# Antibody changes at the interface with toxin YoeB

The target is the bacterial toxin YoeB: MKISFLEDGWHDYLYWQTQDKKTLKRINQIIKDIQRNPFDGIGKPEPLKFDLSGLWSRRINQEHRLIYQVLDNEIIIIQCRYHY

The starting antibody Fv, numbered sequentially along each chain (H: marks heavy-chain residues, L: light-chain residues, and target residues have no prefix): VH: QVQLQQSDAELVKPGASVKISCKASGYIFKYDHAHWAKQKPEQGLEWIGYIFTYRDTAKYNEKFKGKATLTADKSSSTAYMQLNSLTSEDSAVYFCKRTNAAHWGQGTTLTVSS VL: DIQMTQSPASLSVSVGETVTITCRASENVQKVLAWYQQKQGKSPQLLVYAASYLADGVPSRFSGSGSGTQYSLKINSLQSEDFGSYYCQHGKYTPYTFGGGTRLEIK

Backbone model:
Amino acid sequence: MKISFLEDGWHDYLYWQTQDKKTLKRINQIIKDIQRNPFDGIGKPEPLKFDLSGLWSRRINQEHRLIYQVLDNEIIIIQCRYHY
Amino acid sequence: QVQLQQSDAELVKPGASVKISCKASGYIFKYDHAHWAKQKPEQGLEWIGYIFTYRDTAKYNEKFKGKATLTADKSSSTAYMQLNSLTSEDSAVYFCKRTNAAHWGQGTTLTVSS
Amino acid sequence: DIQMTQSPASLSVSVGETVTITCRASENVQKVLAWYQQKQGKSPQLLVYAASYLADGVPSRFSGSGSGTQYSLKINSLQSEDFGSYYCQHGKYTPYTFGGGTRLEIK
């Protein structure tokens, strides 16, 4: 699957690139795992509900989540900072 | 939760155009995709396309390119599908689905009759 | 395009029976697959997404399974409200084709 970043996800990714490379490495591992297994794998994959229905999360760490959507042979990174 | 309301049934003549609406009630997700599907009487479902409302970009099933045009108005949380050059083959129920809606819209019946 | 072959096309079964409906994709859809129920004259209702996740409010007698090209919807202990049509749909890449449908009728 292709990887795409929406505006918020790209802003978050660049934040980690300059602020915490250990967290960025974890994010990269999660993205690679999603490409192999969109709905199973590391980071406790979880479908989101209510206003975020149709989206998925992976746990980066205790504070932060990676929010993504699987669409059109792409993994669309919506956010990778903070918790929703 | 978001609910979808589609426009009323249409009865039109061959060669005409029609524009079907799909309005979301409540908050709509910023990166919303509005999908459309067709179902002829007593037949299966066909996917028509989607519009990514954040960027106003659409993707179509090749079968519906030139037939359908997908647009959206973010200020009213409404997605639209225009169908052109109508024939009896376009007579069907048309459904919409938005990213964070729990359910498809109720459907819009189109009847093309000479 | 990914073709979805759904079987059987129809079933006539009694309340209390267990039903399995299958979909075969012409290529690997990586579990990007949904199941819908549709009652006569109504819109499709989501039952299962991501191959095996139940939609909110769907009874636990419904279950989805599969991977790669082979997927199944199972209904344990069929109830009278379960009759209608069932469709699979892949979401791997466009066009997001549906299976041909399964009409489930109660004897």

All structures and effects described here come from a structural model, so they are plausible predictions that no experiment has verified.

## CDR-L3 and CDR-H2

What does arginine in place of L:Tyr93 do? This CDR-L3 tyrosine only grazes the target's Asp72 and Asn73.

Result: The mutant is expected to bind about as well as the starting design, which remains the current lead. Arginine is just as loosely associated with both residues. It could in principle pair with Asp72, but no salt bridge appears.

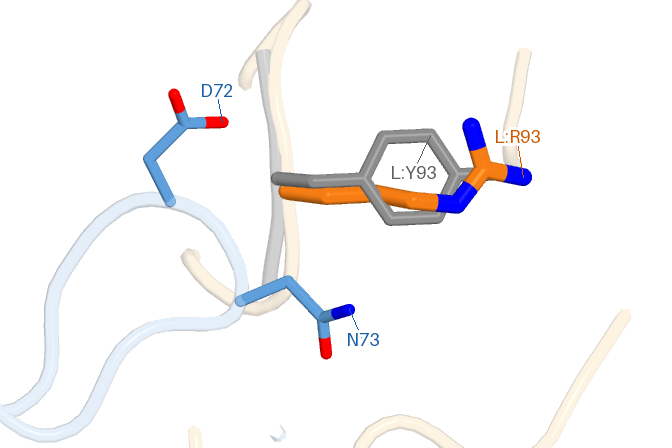
Arginine in place of L:Tyr93 near Asp72 and Asn73, with the old side chain gray, the new one orange and the target's residues blue. Dashes in these pictures mark polar contacts in a single prediction; the discussion ignores those that don't recur across predictions.

What about leucine in place of H:Tyr54, together with asparagine in place of L:Tyr96? The first tyrosine, in CDR-H2, hydrogen-bonds to Glu7. The second, in CDR-L3, lies against Leu71 and Asp72 and hydrogen-bonds to the Asp72 backbone.

Result: This mutant is expected to be a stronger binder and becomes the current lead, carrying both changes forward. H:Leu54 makes a hydrophobic contact with Leu6, and L:Asn96 hydrogen-bonds to Asp72. Nearby, H:Tyr50 meets Asp72, H:Phe52 reaches Ile76 and H:Arg55 forms a salt bridge with Glu74, while H:Phe29 leaves Leu55 and Ile78 and H:Lys59 stops packing against Asp72. The smaller side chains may let CDR-H2 settle differently, though neither change can be credited alone.

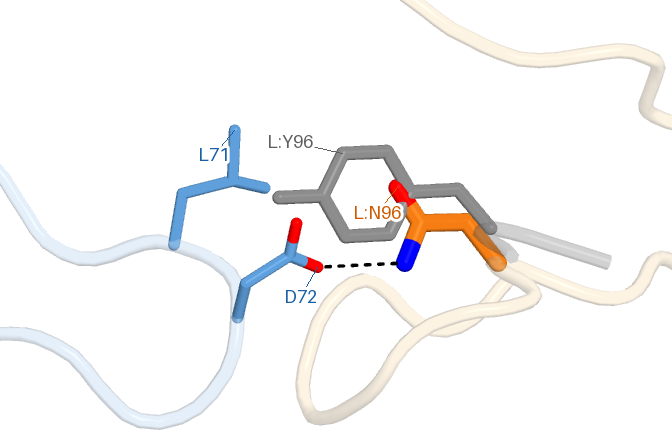
Asparagine in place of L:Tyr96, with the target's Leu71 and Asp72.

## The light chain around Phe39, Pro47 and Trp56

How does aspartate in place of L:Tyr49 fare? This framework tyrosine rests on the target's Pro47 and Trp56.

Result: A far weaker binder is expected. The aspartate lies against Lys49 and Phe50 instead, hydrogen-bonding to Ser53 and the Phe50 backbone, and H:His33 gains a hydrogen bond to Gln69. These polar contacts apparently cannot replace a broad aromatic ring covering proline and tryptophan.

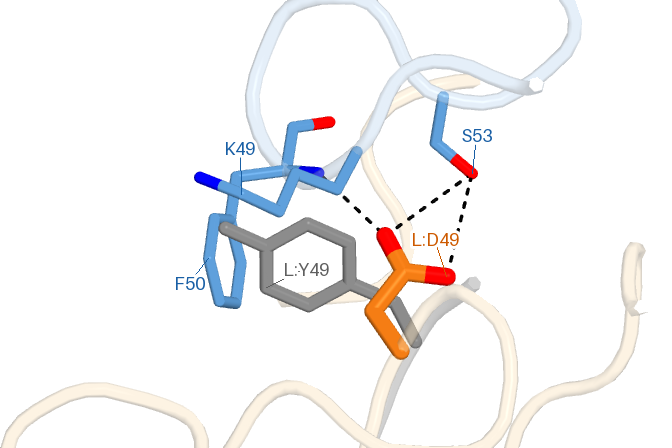
Aspartate in place of L:Tyr49, with the target's Lys49, Phe50 and Ser53, and the old binder laid onto the new pose.

What happens with tyrosine in place of L:Val32 and glutamate in place of L:Tyr49? The CDR-L1 valine touches Phe39, and the old tyrosine covers Pro47 and Trp56.

Result: The pair is expected to give a weaker binder. L:Tyr32 spreads over Pro38, Phe39 and Val70, but L:Glu49 scarcely reaches Pro47. Although H:Asp32 and L:Asp56 pick up contacts, L:Gln30 loses its hydrogen bond to Gln35 and L:Lys92 loses its bonds to Asn73. Removing the ring at L:49 is a likely cause, given the aspartate mutant, but the bulk at L:32 may also contribute.

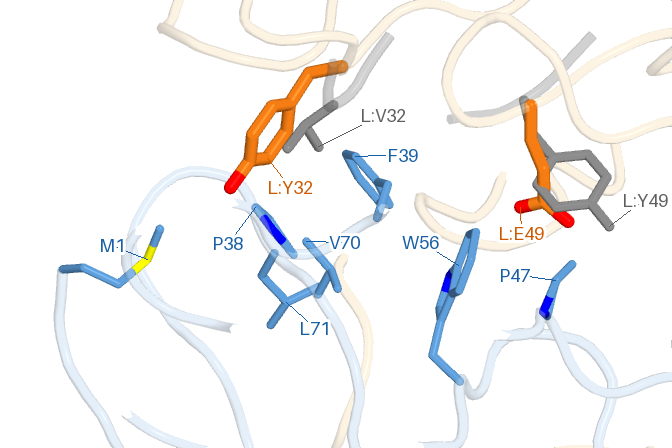
Tyrosine in place of L:Val32 and glutamate in place of L:Tyr49, with the target's Met1, Pro38, Phe39, Pro47, Trp56, Val70 and Leu71.

## Around Leu71, Asp72 and Asn73

What is the effect of glycine in place of L:Tyr93? In the current lead, this tyrosine leans on Asn73.

Result: Predicted binding is essentially unchanged, and the current lead stands. Glycine makes only a glancing contact with Asp72, while L:Gln30 gains contact with Met1 and the L:Thr94 backbone hydrogen-bonds to Asp72. The ring seems to add little, or its loss is offset by these gains.

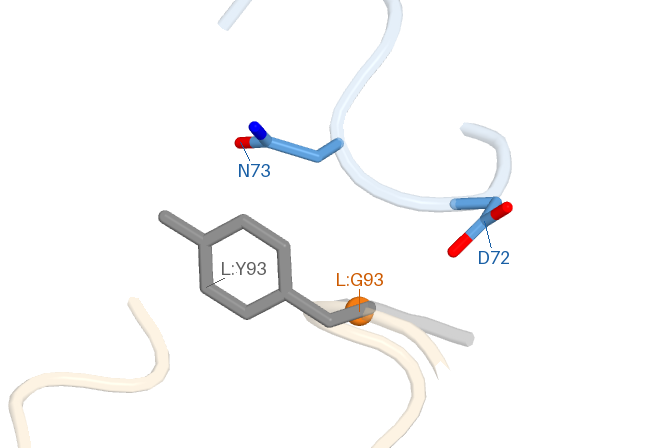
Glycine in place of L:Tyr93, with the target's Asp72 and Asn73.

And leucine in place of H:His33, combined with glycine in place of L:Tyr93? The CDR-H1 histidine sits against Leu71, and the tyrosine against Asn73.

Result: This mutant is expected to be neither a stronger nor a weaker binder, so neither change is kept. H:Leu33 takes over the Leu71 contact, and L:Gly93 just brushes Asp72. L:Gln30 and L:Lys92 reach Met1, and the L:Thr94 backbone again bonds to Asp72. Leucine looks a natural partner for Leu71, but no net benefit shows in this combination.

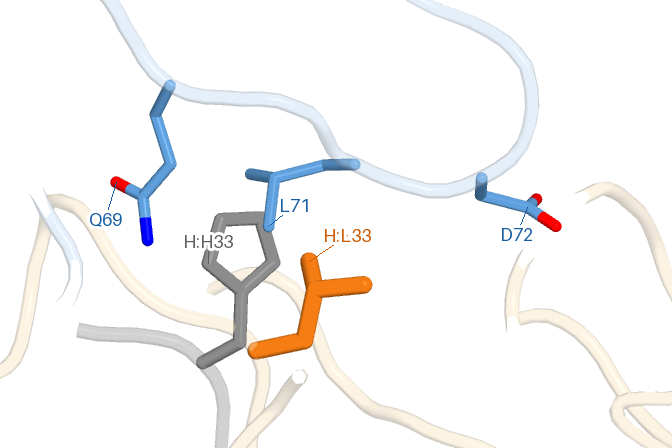
Leucine in place of H:His33, with the target's Gln69, Leu71 and Asp72.

How does asparagine in place of H:His33 compare? The histidine's partner is again Leu71.

Result: The mutant is expected to be about as strong a binder as the current lead and is not adopted. Asparagine also packs against Leu71, and the L:Thr94 backbone bond to Asp72 appears. Exchanging one compact polar side chain for another probably does little for a hydrophobic neighbor.

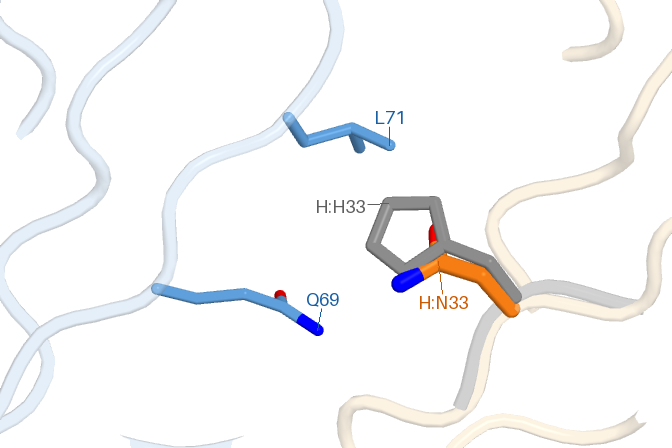
Asparagine in place of H:His33, with the target's Gln69 and Leu71.

## CDR-L1 at Phe39

What does isoleucine in place of L:Val32 do? The valine's one packing partner is Phe39.

Result: A stronger binder is expected, and this mutant becomes the current lead. Isoleucine keeps Phe39 and extends to Pro38 and Val70, while the L:Thr94 backbone bonds to Asp72. That bond also appears in mutants with unchanged outcomes, so the likelier explanation is the extra carbon filling a hydrophobic gap. Tyrosine reaches the same three residues, but its pairing with L:Glu49 prevents a fair comparison.

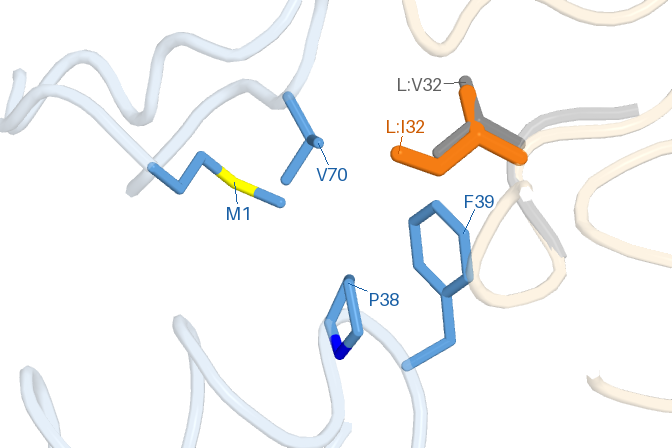
Isoleucine in place of L:Val32, with the target's Met1, Pro38, Phe39 and Val70.

## CDR-L3 beside Asn73

What follows from tryptophan in place of L:Tyr93? The tyrosine still lies against Asn73.

Result: No real difference in binding is expected, and the tyrosine stays. The larger ring touches Asn73 and finds no other partner. With arginine, glycine and tryptophan all tolerated, this side chain appears peripheral to the interface.

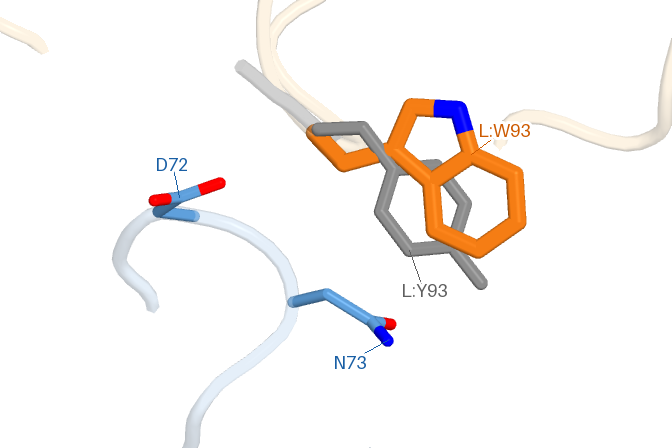
Tryptophan in place of L:Tyr93, with the target's Asp72 and Asn73.

## The heavy chain around Leu6, Leu71 and Ile76

What about leucine in place of H:His33 as a single change, now that L:Ile32 is present? The histidine contacts Leu71.

Result: The mutant is expected to be a stronger binder and takes over as the current lead. Leucine touches the same Leu71, so the gain may come from a better match between two nonpolar side chains. The earlier mutant with this leucine had L:Gly93 and L:Val32 and showed no gain. The benefit thus seems to depend on context, in a way the contacts do not explain.

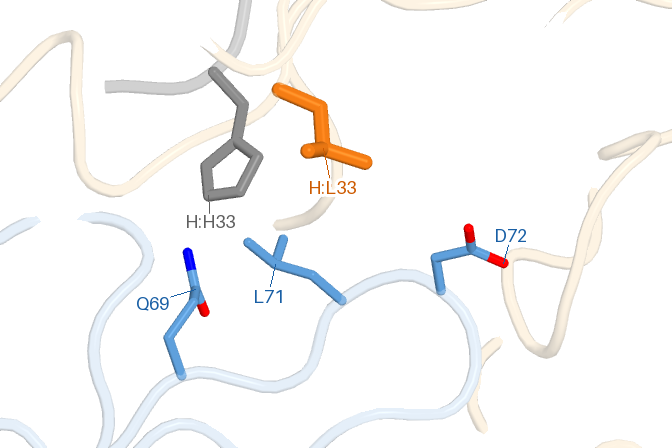
Leucine in place of H:His33, with the target's Gln69, Leu71 and Asp72.

How does asparagine in place of H:Tyr31 fare? This CDR-H1 tyrosine packs against Leu6, Leu55 and Ile78, and its backbone hydrogen-bonds to Gln69.

Result: Here the model expects a much weaker binder. The backbone bond survives, but all three hydrophobic contacts vanish. Asparagine is presumably too short and polar to cover the patch, which suggests that the ring supplies most of this position's value.

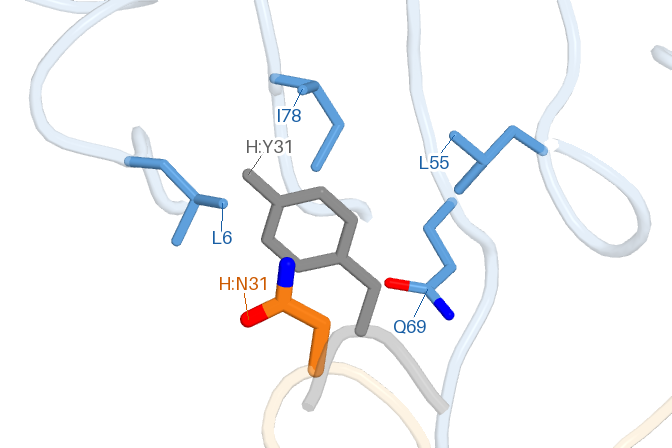
Asparagine in place of H:Tyr31, with the target's Leu6, Leu55, Gln69 and Ile78.

What happens with glutamine in place of H:Leu33? The leucine lies against the target's Leu71.

Result: This change is expected to make a weaker binder. Glutamine still touches Leu71, and the light chain gains contacts with Met1, Asp72 and Asn73. However, H:Lys59 loses its salt bridge with Asp72, and L:Tyr53 its hydrogen bond to the Phe39 backbone. A polar amide probably suits Leu71 less well than leucine does, and the lost bonds may add to the cost.

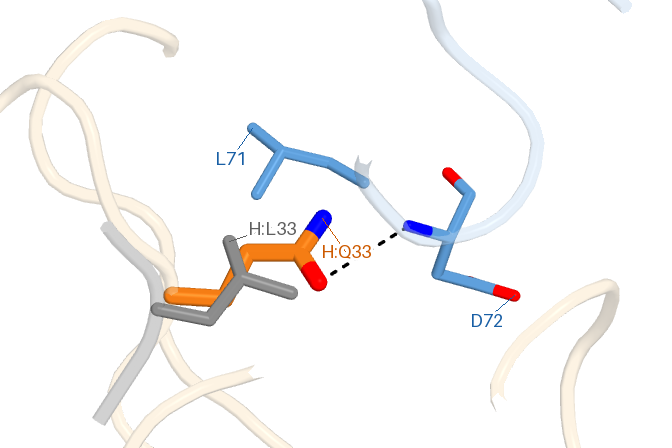
Glutamine in place of H:Leu33, with the target's Leu71 and Asp72.

What is the effect of leucine in place of H:Phe52? This CDR-H2 ring spans Leu71 and Ile76.

Result: The expectation is a weaker binder. Leucine keeps no steady contact with the target. Being hydrophobic is apparently not enough here, since the side chain also needs the reach of the ring.

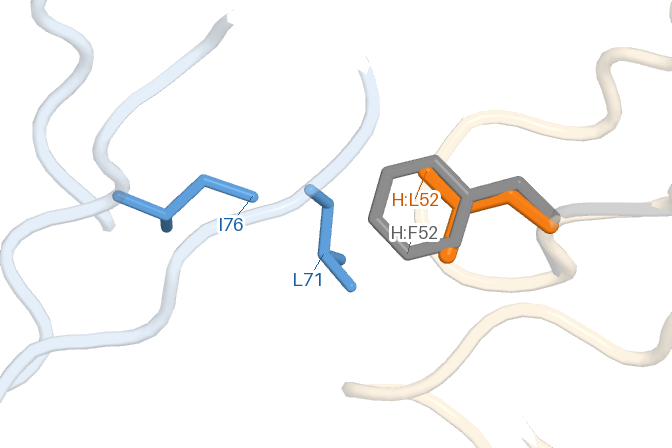
Leucine in place of H:Phe52, with the target's Leu71 and Ile76.

## Light-chain hydrogen bonds

What follows from aspartate in place of L:Gln30 and histidine in place of L:Thr94? The CDR-L1 glutamine hydrogen-bonds to the backbones of Gln35 and Arg36 and touches Pro38. The CDR-L3 threonine bonds to Asp72 through its own backbone.

Result: The mutant is expected to be a far weaker binder. The model cannot place it on the target with confidence, so no new contacts can be described. Aspartate cannot donate hydrogen bonds to backbone carbonyls as glutamine can, which may matter, but either change could be responsible.

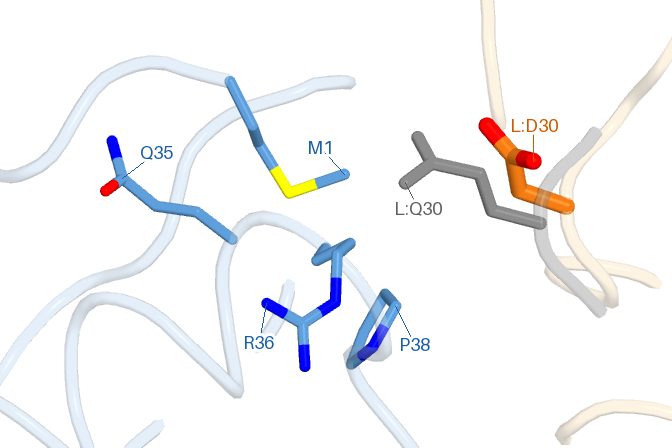
Aspartate in place of L:Gln30, with the target's Met1, Gln35, Arg36 and Pro38.

And valine in place of L:Gln30 with methionine in place of L:Tyr53? The glutamine holds Gln35, Arg36 and Pro38 as before. The CDR-L2 tyrosine rests on Pro47 and Trp56 and hydrogen-bonds to the Phe39 backbone.

Result: Together they are expected to give a much weaker binder. Valine keeps Pro38, and methionine keeps Pro47 and Trp56, but neither retains the hydrogen bonds to the target's backbone. Packing alone seems insufficient, though the loss cannot be divided between the two positions.

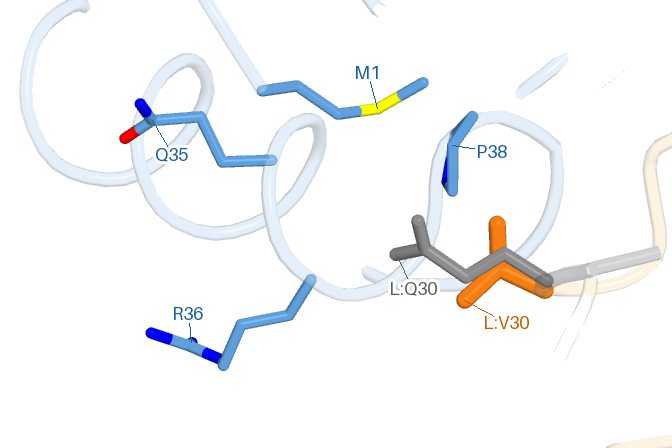
Valine in place of L:Gln30, with the target's Met1, Gln35, Arg36 and Pro38.

## CDR-H1 beside Asp51

What does tryptophan in place of H:Tyr27 do? The tyrosine only skims Asp51 and Ser53.

Result: A far weaker binder is expected, and the current lead is retained. Tryptophan packs against Asp51 and H:Phe29 regains Leu55, but H:Arg98 loses its hydrogen bonds to Ser53 and H:Arg55 its bond to Ser4. The larger ring may nudge the heavy chain out of position, costing more than it adds.

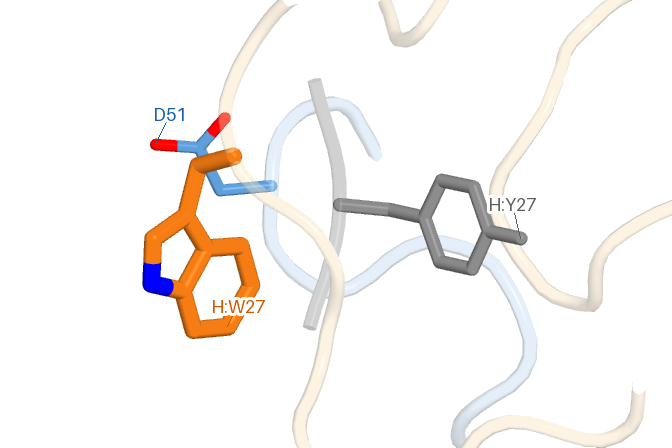
Tryptophan in place of H:Tyr27, with the target's Asp51, and the old binder laid onto the new pose.

## What YoeB wants from a binder

The best design overall carries H:Leu33, H:Leu54, L:Ile32 and L:Asn96. It is expected to be a far stronger binder than the starting design, and its interface is modelled with confidence.

Its sequence: VH: QVQLQQSDAELVKPGASVKISCKASGYIFKYDLAHWAKQKPEQGLEWIGYIFTLRDTAKYNEKFKGKATLTADKSSSTAYMQLNSLTSEDSAVYFCKRTNAAHWGQGTTLTVSS VL: DIQMTQSPASLSVSVGETVTITCRASENVQKILAWYQQKQGKSPQLLVYAASYLADGVPSRFSGSGSGTQYSLKINSLQSEDFGSYYCQHGKYTPNTFGGGTRLEIK

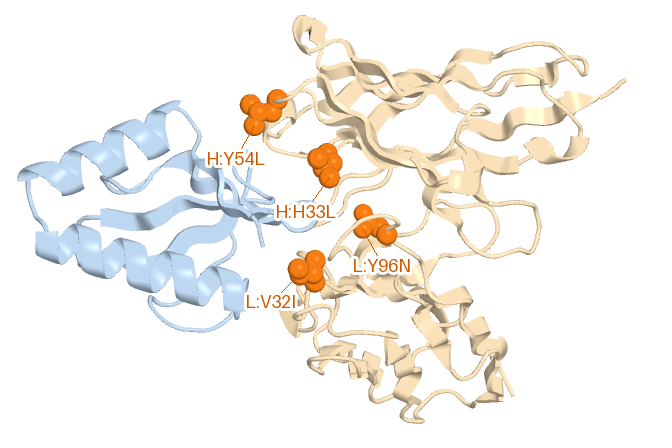
The whole final complex, with the target pale blue, the binder pale orange and the side chains that differ from the start as orange spheres.

The predictions favor aromatic rings over three hydrophobic patches: H:Tyr31 on Leu6, Leu55 and Ile78, H:Phe52 on Leu71 and Ile76, and L:Tyr49 on Pro47 and Trp56. They favor medium-sized aliphatic side chains at L:32, against Pro38 and Phe39, and, in the right context, at H:33, against Leu71. H:Leu54 and L:Asn96 are supported only as a pair.

Around this packing, the predictions favor keeping L:Gln30 and L:Tyr53 bonded to the target's backbone and H:Arg98 bonded to Ser53. Salt bridges from H:Arg55 to Glu74, H:Lys59 to Asp72, L:Lys31 to Asp40 and L:Asp56 to Lys49 add to the modelled interface, though none is tested directly. L:93 tolerates very different side chains with no expected gain.

The changes to avoid, by these predictions, are acids at L:49, smaller side chains at H:31 or H:52, glutamine for leucine at H:33, tryptophan at H:27, and combinations that strip away the light chain's hydrogen bonds to the target's backbone.